Interviewer: The binder covers a largely hydrophobic helical surface, plus an adjoining loop, on a WXG100 family type VII secretion target from Plantibacter.

The target is: MAVDYDSWTMGSWSPQTAEEALAVLEARARCVQAVLSALDTGIAGFVRSRSGLDWVGPAALEFSWAADDLVRQLREASSALDEALRRSRGAASAISAGIDG

The starting binder is: DDDDDDDDDDDDRRRRRQQIIQLRRQARAVENFADLIRQDSDAIDRGIRRKLLKAMRKFIRIPRRLEDELEDDLEAERD

Predicted complex (target, then binder):
């Protein structure tokens, strides 16, 4: 027999708390999706607009290396956002399954 | 018909100035990325955000150094 009036102390989620967690996860997934989309669009625009080989010399090489490193870091951030999105969706699915519906 | 020295030098200076303007534009795009990432800090892991902001900070300094080098080159051109 489970005592329901203090389910918080049992570490299990009440349906209300699970619905609140689901809403938070879905809102976070929406935010992550928006950031991911903006980031990917911005990376593509950055790569296109850096066409530049309008100059030569050590400064142009330094710019090119720093831009390549930045693009690599931006792509790693995009991949991390995609993984975070997958984790949020997985957590939401697990909570939904526990609620039974 | 003297399109040798001064005209070429003026075109080079204009071209280098356009390069600096484009570099500053790209640095502002990077600042927009940084604002986007800071706006939703829960969406990105803290370590990844820190590495990305570090790379953005390193990149942003390059247009300033290029502008300084361009002005030094223009002054250091053989007198």
């Amino acid at each position: 027999m489970a005592v329901d009036y203090d389910s918080w102390t049992m570490g299990s989620w009440s349906p209300q708390t699970a619905e609140e967690a689901l809403a938070v996860l879905e809102a976070r997934a929406r935010c992550v999706q928006a950031v991911l989309s903006a980031l990917d669009t911005g990376i593509a625009g950055f790569v296109r607009s850096r066409s530049g080989l309008d100059w030569v010399g050590p400064a142009a090489l330094e710019f090119s290396w720093a831009a390549d490193d930045l693009v690599r870091q931006l792509r790693e951030a995009s991949s991390a956002l995609d993984e975070a999105l997958r984790r949020s969706r997985g957590a939401a699915s697990a909570i939904s399954a526990g609620i039974d519906g | 018909d003297d399109d040798d020295d001064d005209d070429d030098d003026d075109d080079d200076r204009r071209r280098r100035r356009q390069q600096i303007i484009q570099l500053r534009r790209q640095a502002r795009a990077v600042e927009n990325f940084a604002d986007l990432i800071r706006q939703d800090s829960d969406a990105i892991d803290r370590g990844i955000r820190r590495k990305l902001l570090k790379a953005m900070r390193k990149f942003i300094r390059i247009p300033r150094r290029l502008e300084d080098e361009l002005e030094d080159d223009l002054e250091a051109e053989r007198d």

How should we read the comparisons?

Designer: Structures and binding changes alike are computed, not measured. Each variant swaps binder residues in the reference, the best design so far.

Interviewer: Good or bad for binding: tryptophan in place of Ile44, valine in place of Leu52 and tyrosine in place of Arg65?

Designer: Very bad, by prediction. The original residues touch the target's Leu81, Leu74 and Glu62, respectively. The variant has no reliable pose, so blame is unassignable.

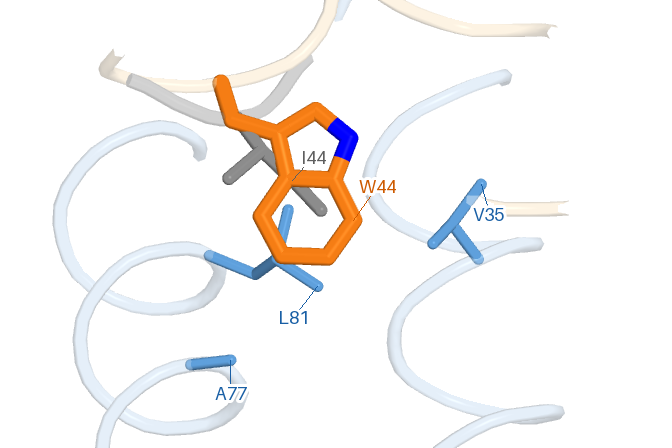
Tryptophan 44 (orange) and the old isoleucine (gray) near target Val35 and Leu81 (blue), on the reference pose. Only one of the repeated predictions is pictured each time, with dashes for its possible hydrogen bonds; a bond that most other predictions lack is treated as absent in the text.

Interviewer: Rate asparagine in place of Gln26.

Designer: Predicted neutral. The shorter amide in the first helix loses target Arg50 but still packs against Phe46 and hydrogen-bonds to Ser49.

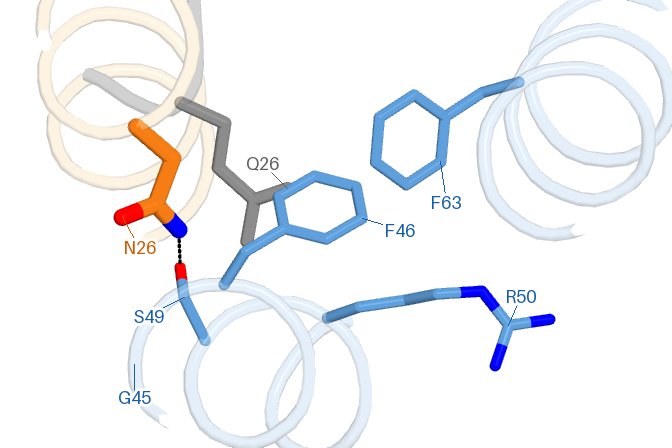
Asparagine 26 near target Phe46, Ser49 and Arg50.

Interviewer: Stronger, weaker or unchanged: serine in place of Ala43, leucine in place of Ile44, and glutamine in place of both Leu52 and Glu69?

Designer: Predicted much weaker, with no trustworthy pose. Alanine and leucine at 43 and 52 cover the target's Val32 and Leu74, where polar replacements may fit poorly.

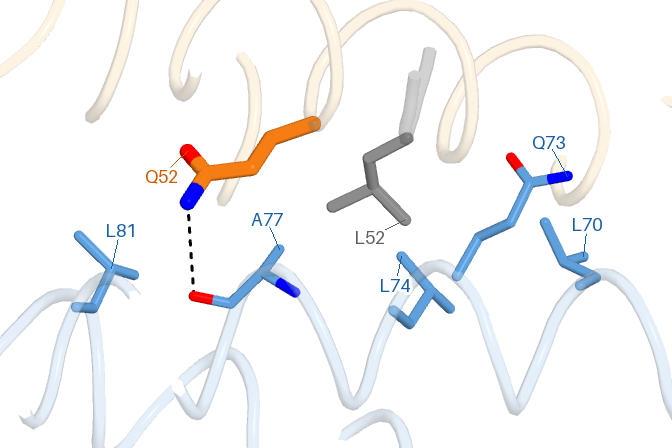
Glutamine 52 near target Gln73 and Leu74.

Interviewer: Good or bad: valine in place of Gln22, asparagine in place of Gln26, arginine in place of Ala29 and glycine in place of Ala43?

Designer: Good in the model, and this becomes the reference. Gly43 trades target Val32 for glancing contact around Leu81, Val22 only brushes the target, and Arg29 finds no steady partner. The contacts leave the gain unexplained.

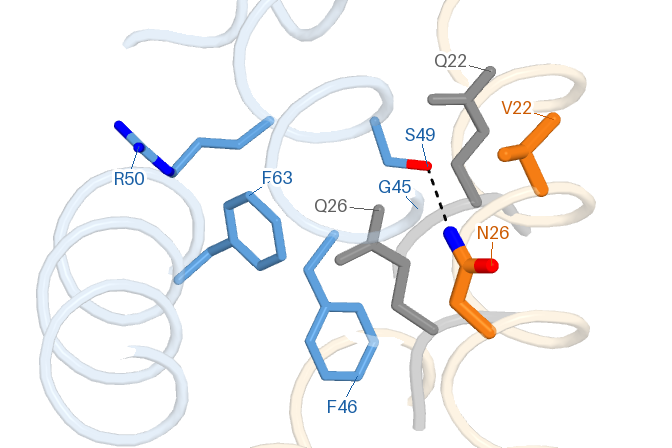
Asparagine 26 and valine 22 near target Phe46 and Ser49.

Interviewer: How do you rate serine in place of Ala55?

Designer: Neutral, the model suggests. This second-helix position already touches the target's Asp69 and Leu70. Serine adds hydrogen bonds, perhaps only replacing those it would make with water.

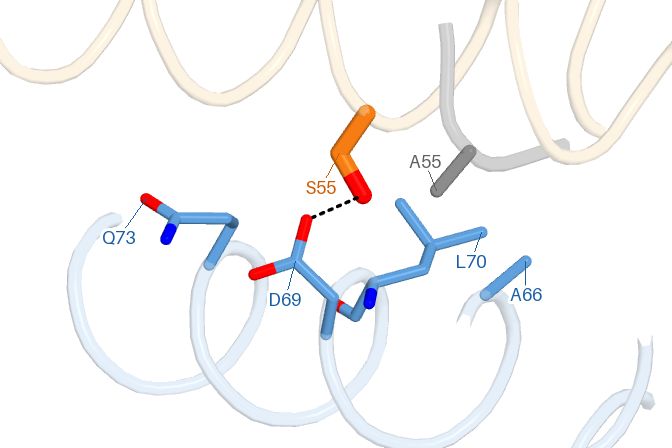
Serine 55 near target Asp69 and Leu70.

Interviewer: Where do you sort methionine in place of Arg16 with arginine in place of Lys51?

Designer: Under no predicted change. Position 16 loses the target's Trp55, while Arg51 gains a salt bridge to its Glu76. The two may cancel.

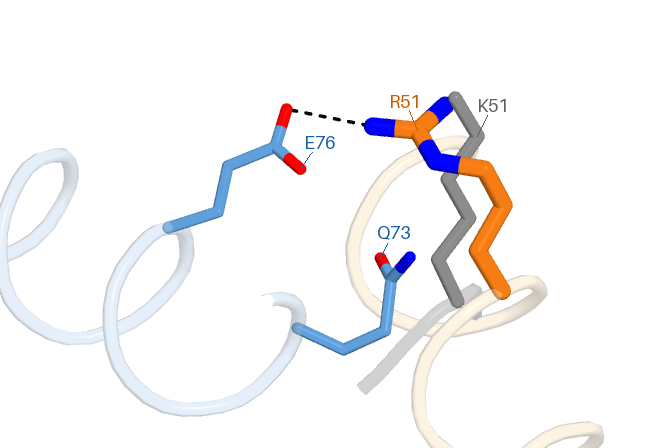
Arginine 51 near target Gln73 and Glu76.

Interviewer: Are tyrosine in place of Ile48, valine in place of Ala55 and asparagine in place of Leu66 good or bad?

Designer: Predicted very bad, without a dependable pose. The originals rest on the target's Ala77, Leu70 and Trp55, respectively. Crowding or lost hydrophobic packing could be responsible.

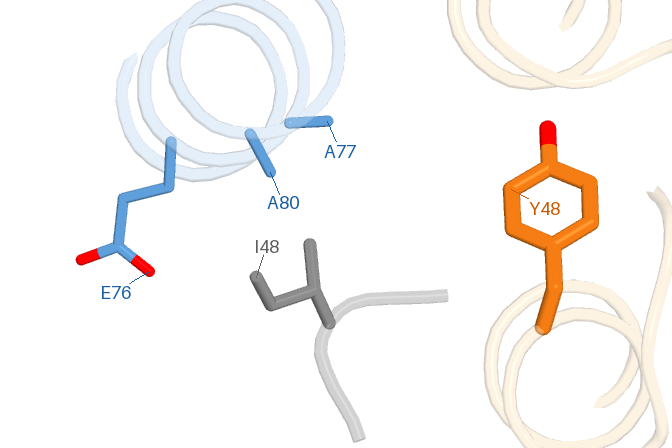
Tyrosine 48 near target Glu76 and Ala77, on the reference pose.

Interviewer: Rate leucine in place of Ile44, alone.

Designer: Very harmful, by prediction. Both isomers reach target Leu81 from the binder's loop, so contacts don't explain it. Isoleucine's branching near the backbone may help shape the turn.

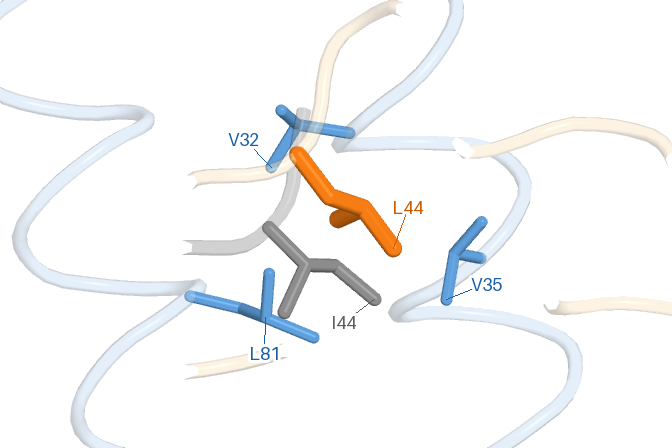
Leucine 44 near target Val35 and Leu81, with the old binder laid onto the new pose.

Interviewer: Which bin for arginine in place of Leu23, threonine in place of Val30 and glutamate in place of Arg65?

Designer: A far weaker binder, as modelled, with no clear pose. Hydrophobic partners for the target's Phe63 and Leu70 turn polar, and a salt bridge to its Glu62 could become repulsion.

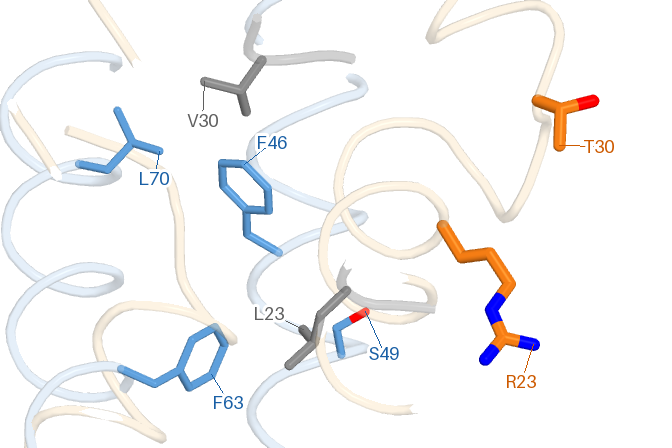
Arginine 23 and threonine 30 near target Phe63 and Leu70, on the reference pose.

Interviewer: Good or bad: phenylalanine in place of both Gln19 and Leu52, with aspartate in place of Gly43?

Designer: Very bad, the model says, and the pose is uncertain. Phenylalanine cannot keep glutamine's side-chain hydrogen bonding near target Trp55 and may crowd Leu74, while aspartate brings charge near Leu81. Any could matter.

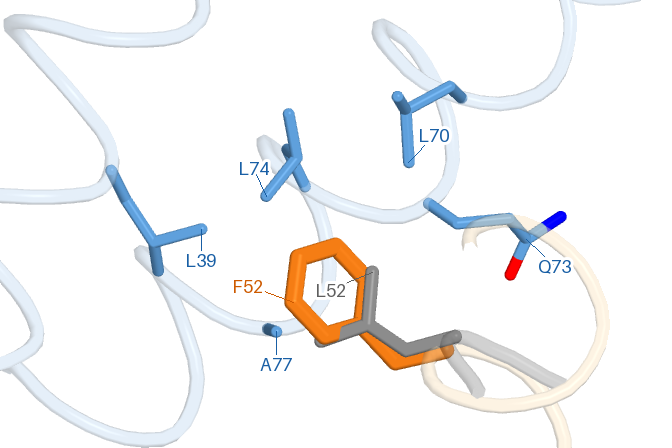
Phenylalanine 52 near target Gln73 and Leu74, on the reference pose.

Interviewer: Your rating for methionine in place of Leu23 and alanine in place of Glu69?

Designer: Predicted severely harmful, with no convincing placement. In the reference, leucine packs against target Phe63 and glutamate hydrogen-bonds to the backbone of target Ala59. Either might be an anchor.

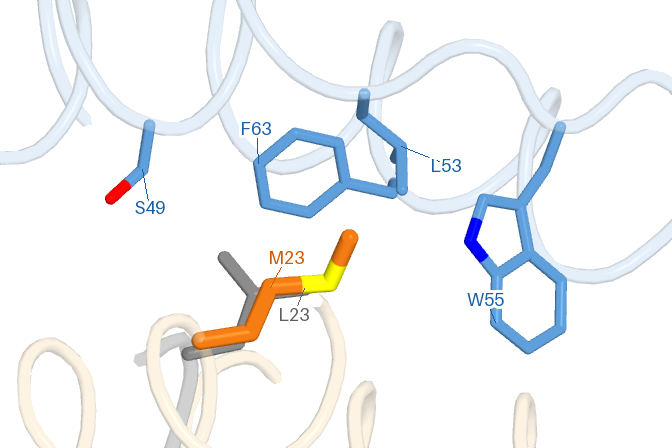
Methionine 23 near target Trp55 and Phe63, on the reference pose.

Interviewer: Sort asparagine in place of Asp40, leucine in place of Met56 and tyrosine in place of Phe59.

Designer: Predicted much stronger, giving a new reference. The binder shifts. Previously unengaged, position 40 now meets the target's Cys31 and Val35, perhaps helped by losing its charge. Leu56 firms up a faint contact with target Leu70, while Tyr59 keeps target Ala66, Ala67 and Leu70 but leaves Phe46 and Phe63. No swap earns sole credit.

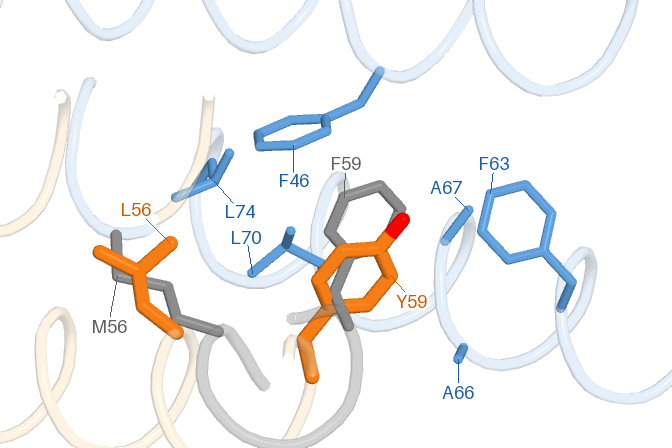
Tyrosine 59 and leucine 56 near target Ala66, Ala67 and Leu70.

Interviewer: Is arginine in place of Gln19 good or bad?

Designer: Neither, by prediction. It keeps target Trp55 and adds Leu53 and a hydrogen bond to Asp54's backbone, but losses elsewhere may offset that.

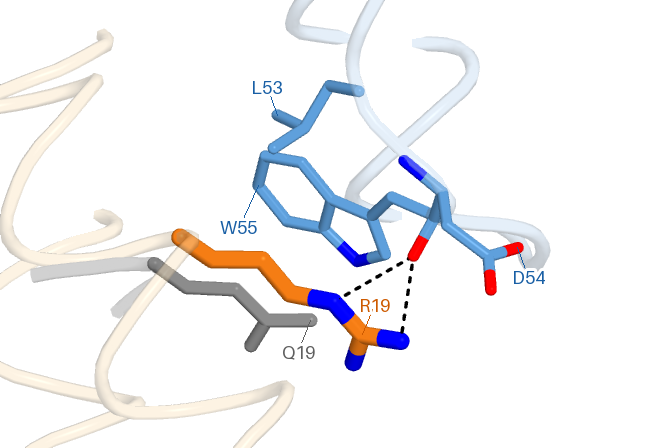
Arginine 19 near target Leu53, Asp54 and Trp55.

Interviewer: Rate leucine in place of Phe33.

Designer: Predicted beneficial, and carried forward. Leucine keeps the target's Ala38 and Leu39 and adds Leu74, while binder Arg29 now reaches target Gly42 and Gly45. A smaller side chain may let the helix settle closer.

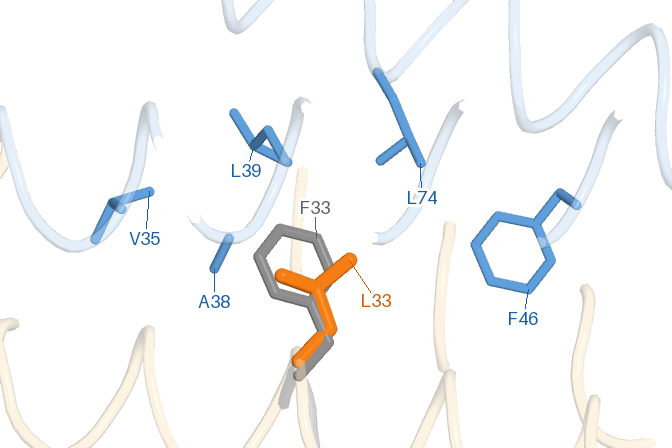
Leucine 33 near target Ala38, Leu39 and Leu74.

Interviewer: Stronger, weaker or unchanged with tyrosine in place of Leu56 and isoleucine in place of Tyr59?

Designer: Much weaker in the prediction. Position 56 loses target Leu70, and 59 trades target Phe46 for Phe63. The binder shifts, shedding first-helix contacts around the target's loop, perhaps because the ring is poorly placed at 56.

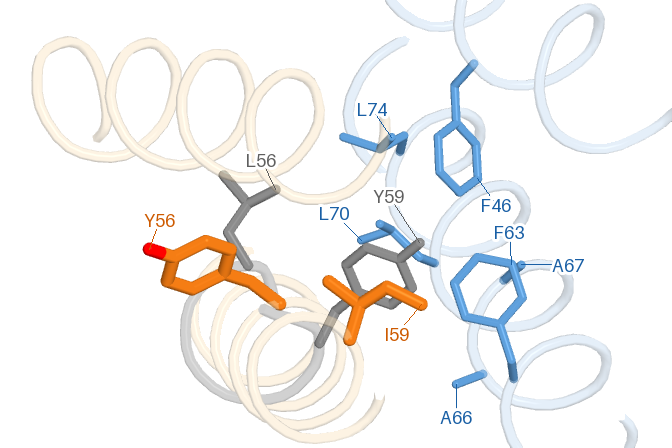
Isoleucine 59 and tyrosine 56 near target Phe46, Phe63 and Leu70.

Interviewer: Good or bad: valine in place of Leu23, phenylalanine in place of Ala55 and tyrosine in place of Ile62?

Designer: Predicted very bad, with no credible pose. Valine may fall short of the target's Trp55 and Phe63, and the rings may crowd its Gln73 and Ala66.

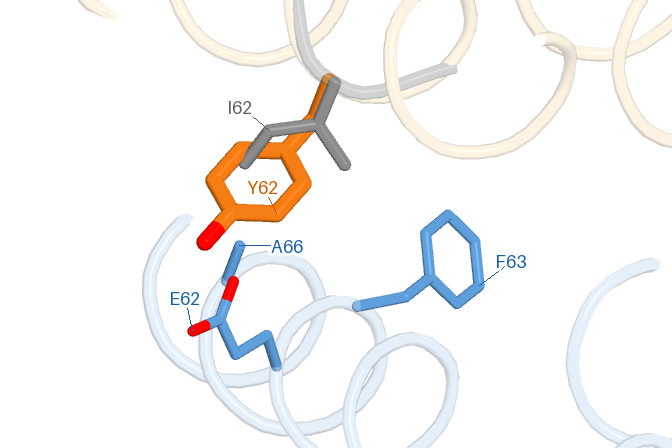
Tyrosine 62 near target Glu62 and Ala66, on the reference pose.

Interviewer: How does arginine in place of Asp11 rate?

Designer: Neutral, as computed. Neither residue steadily touches the target, which probably explains why reversing the charge matters so little.

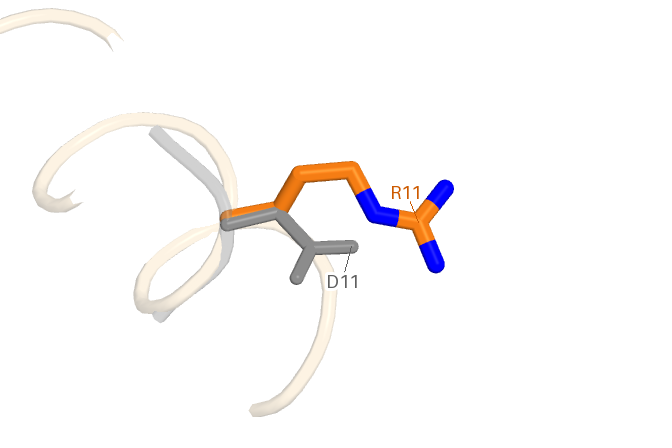
Arginine 11, with no target residue close enough to draw.

Interviewer: Which bin for leucine in place of Ile62?

Designer: Predicted weaker. Both touch the target's Glu62 and Ala66, but binder Asn26 loses target Phe63 and binder Arg29 loses hydrogen bonds. The altered branching may disturb the neighboring helix.

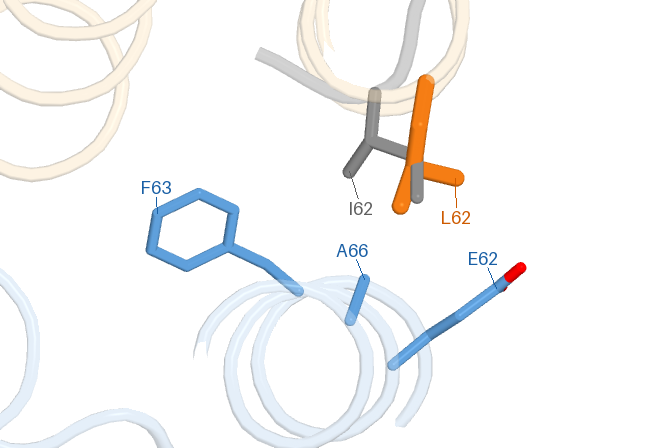
Leucine 62 near target Glu62, Phe63 and Ala66.

Interviewer: Good or bad: aspartate in place of Arg25 and isoleucine in place of Arg29?

Designer: Good, by prediction, and both stay. Isoleucine gives up arginine's hydrogen bonds but keeps the target's Gly42, Gly45 and Phe46, removing a like charge near its Arg48. Position 25 now grazes target Ser49, and binder Arg15 gains a salt bridge to target Asp54. Less repulsion is a plausible, unisolated cause.

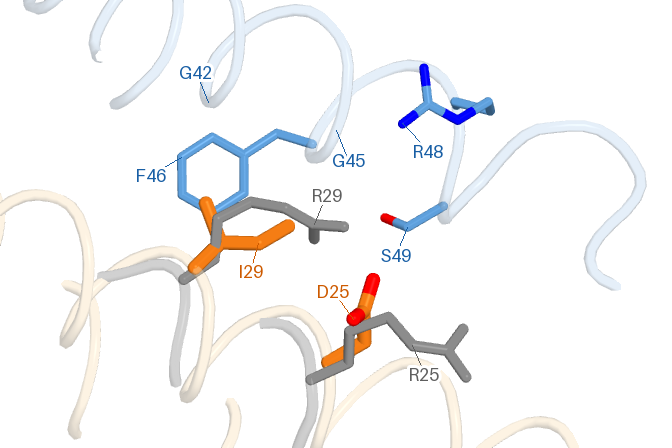
Isoleucine 29 and aspartate 25 near target Phe46, Arg48 and Ser49.

Interviewer: Which design is best overall?

Designer: That last variant, predicted to bind far better than the start, with a confidently modelled interface.

Its sequence is: DDDDDDDDDDDDRRRRRQQIIVLRDNARIVENLADLIRQNSDGIDRGIRRKLLKALRKYIRIPRRLEDELEDDLEAERD

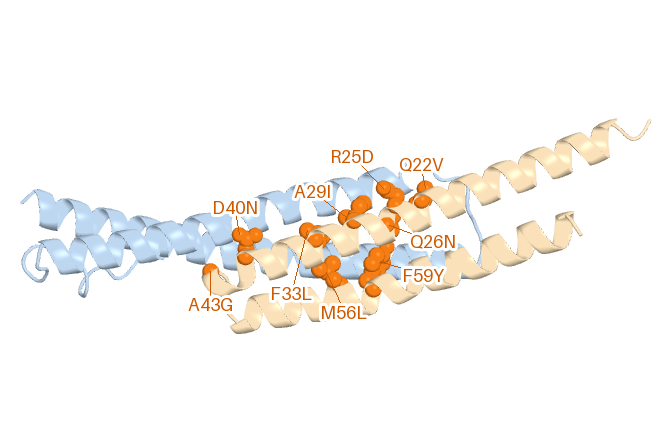
The final complex, with the target pale blue, the binder pale orange and changed side chains as orange spheres.

Interviewer: What does this target want from a binder?

Designer: The predictions favor well-fitted hydrophobic packing. The binder's Leu23 and Leu66 cover the target's Trp55 and Phe63, its Ile29 and Leu33 flank target Phe46, and its Leu56 and Tyr59 meet target Leu70. Binder Ile48 and Leu52 extend the patch toward target Ala77 and Leu81. Single swaps support leucine over phenylalanine at 33, and isoleucine over leucine at 44 and 62.

Polar residues suit the margins: binder Arg15 and Arg65 pair with target Asp54 and Glu62, while amides at 19 and 26 hydrogen-bond to target Trp55 and Ser49. Extra polar contacts alone bring no reliable predicted gain. The combined swaps suggest, less certainly, avoiding positive charge near target Arg48, polar replacements in the hydrophobic patch, and bulky rings at binder positions 48, 52, 55, 56 and 62.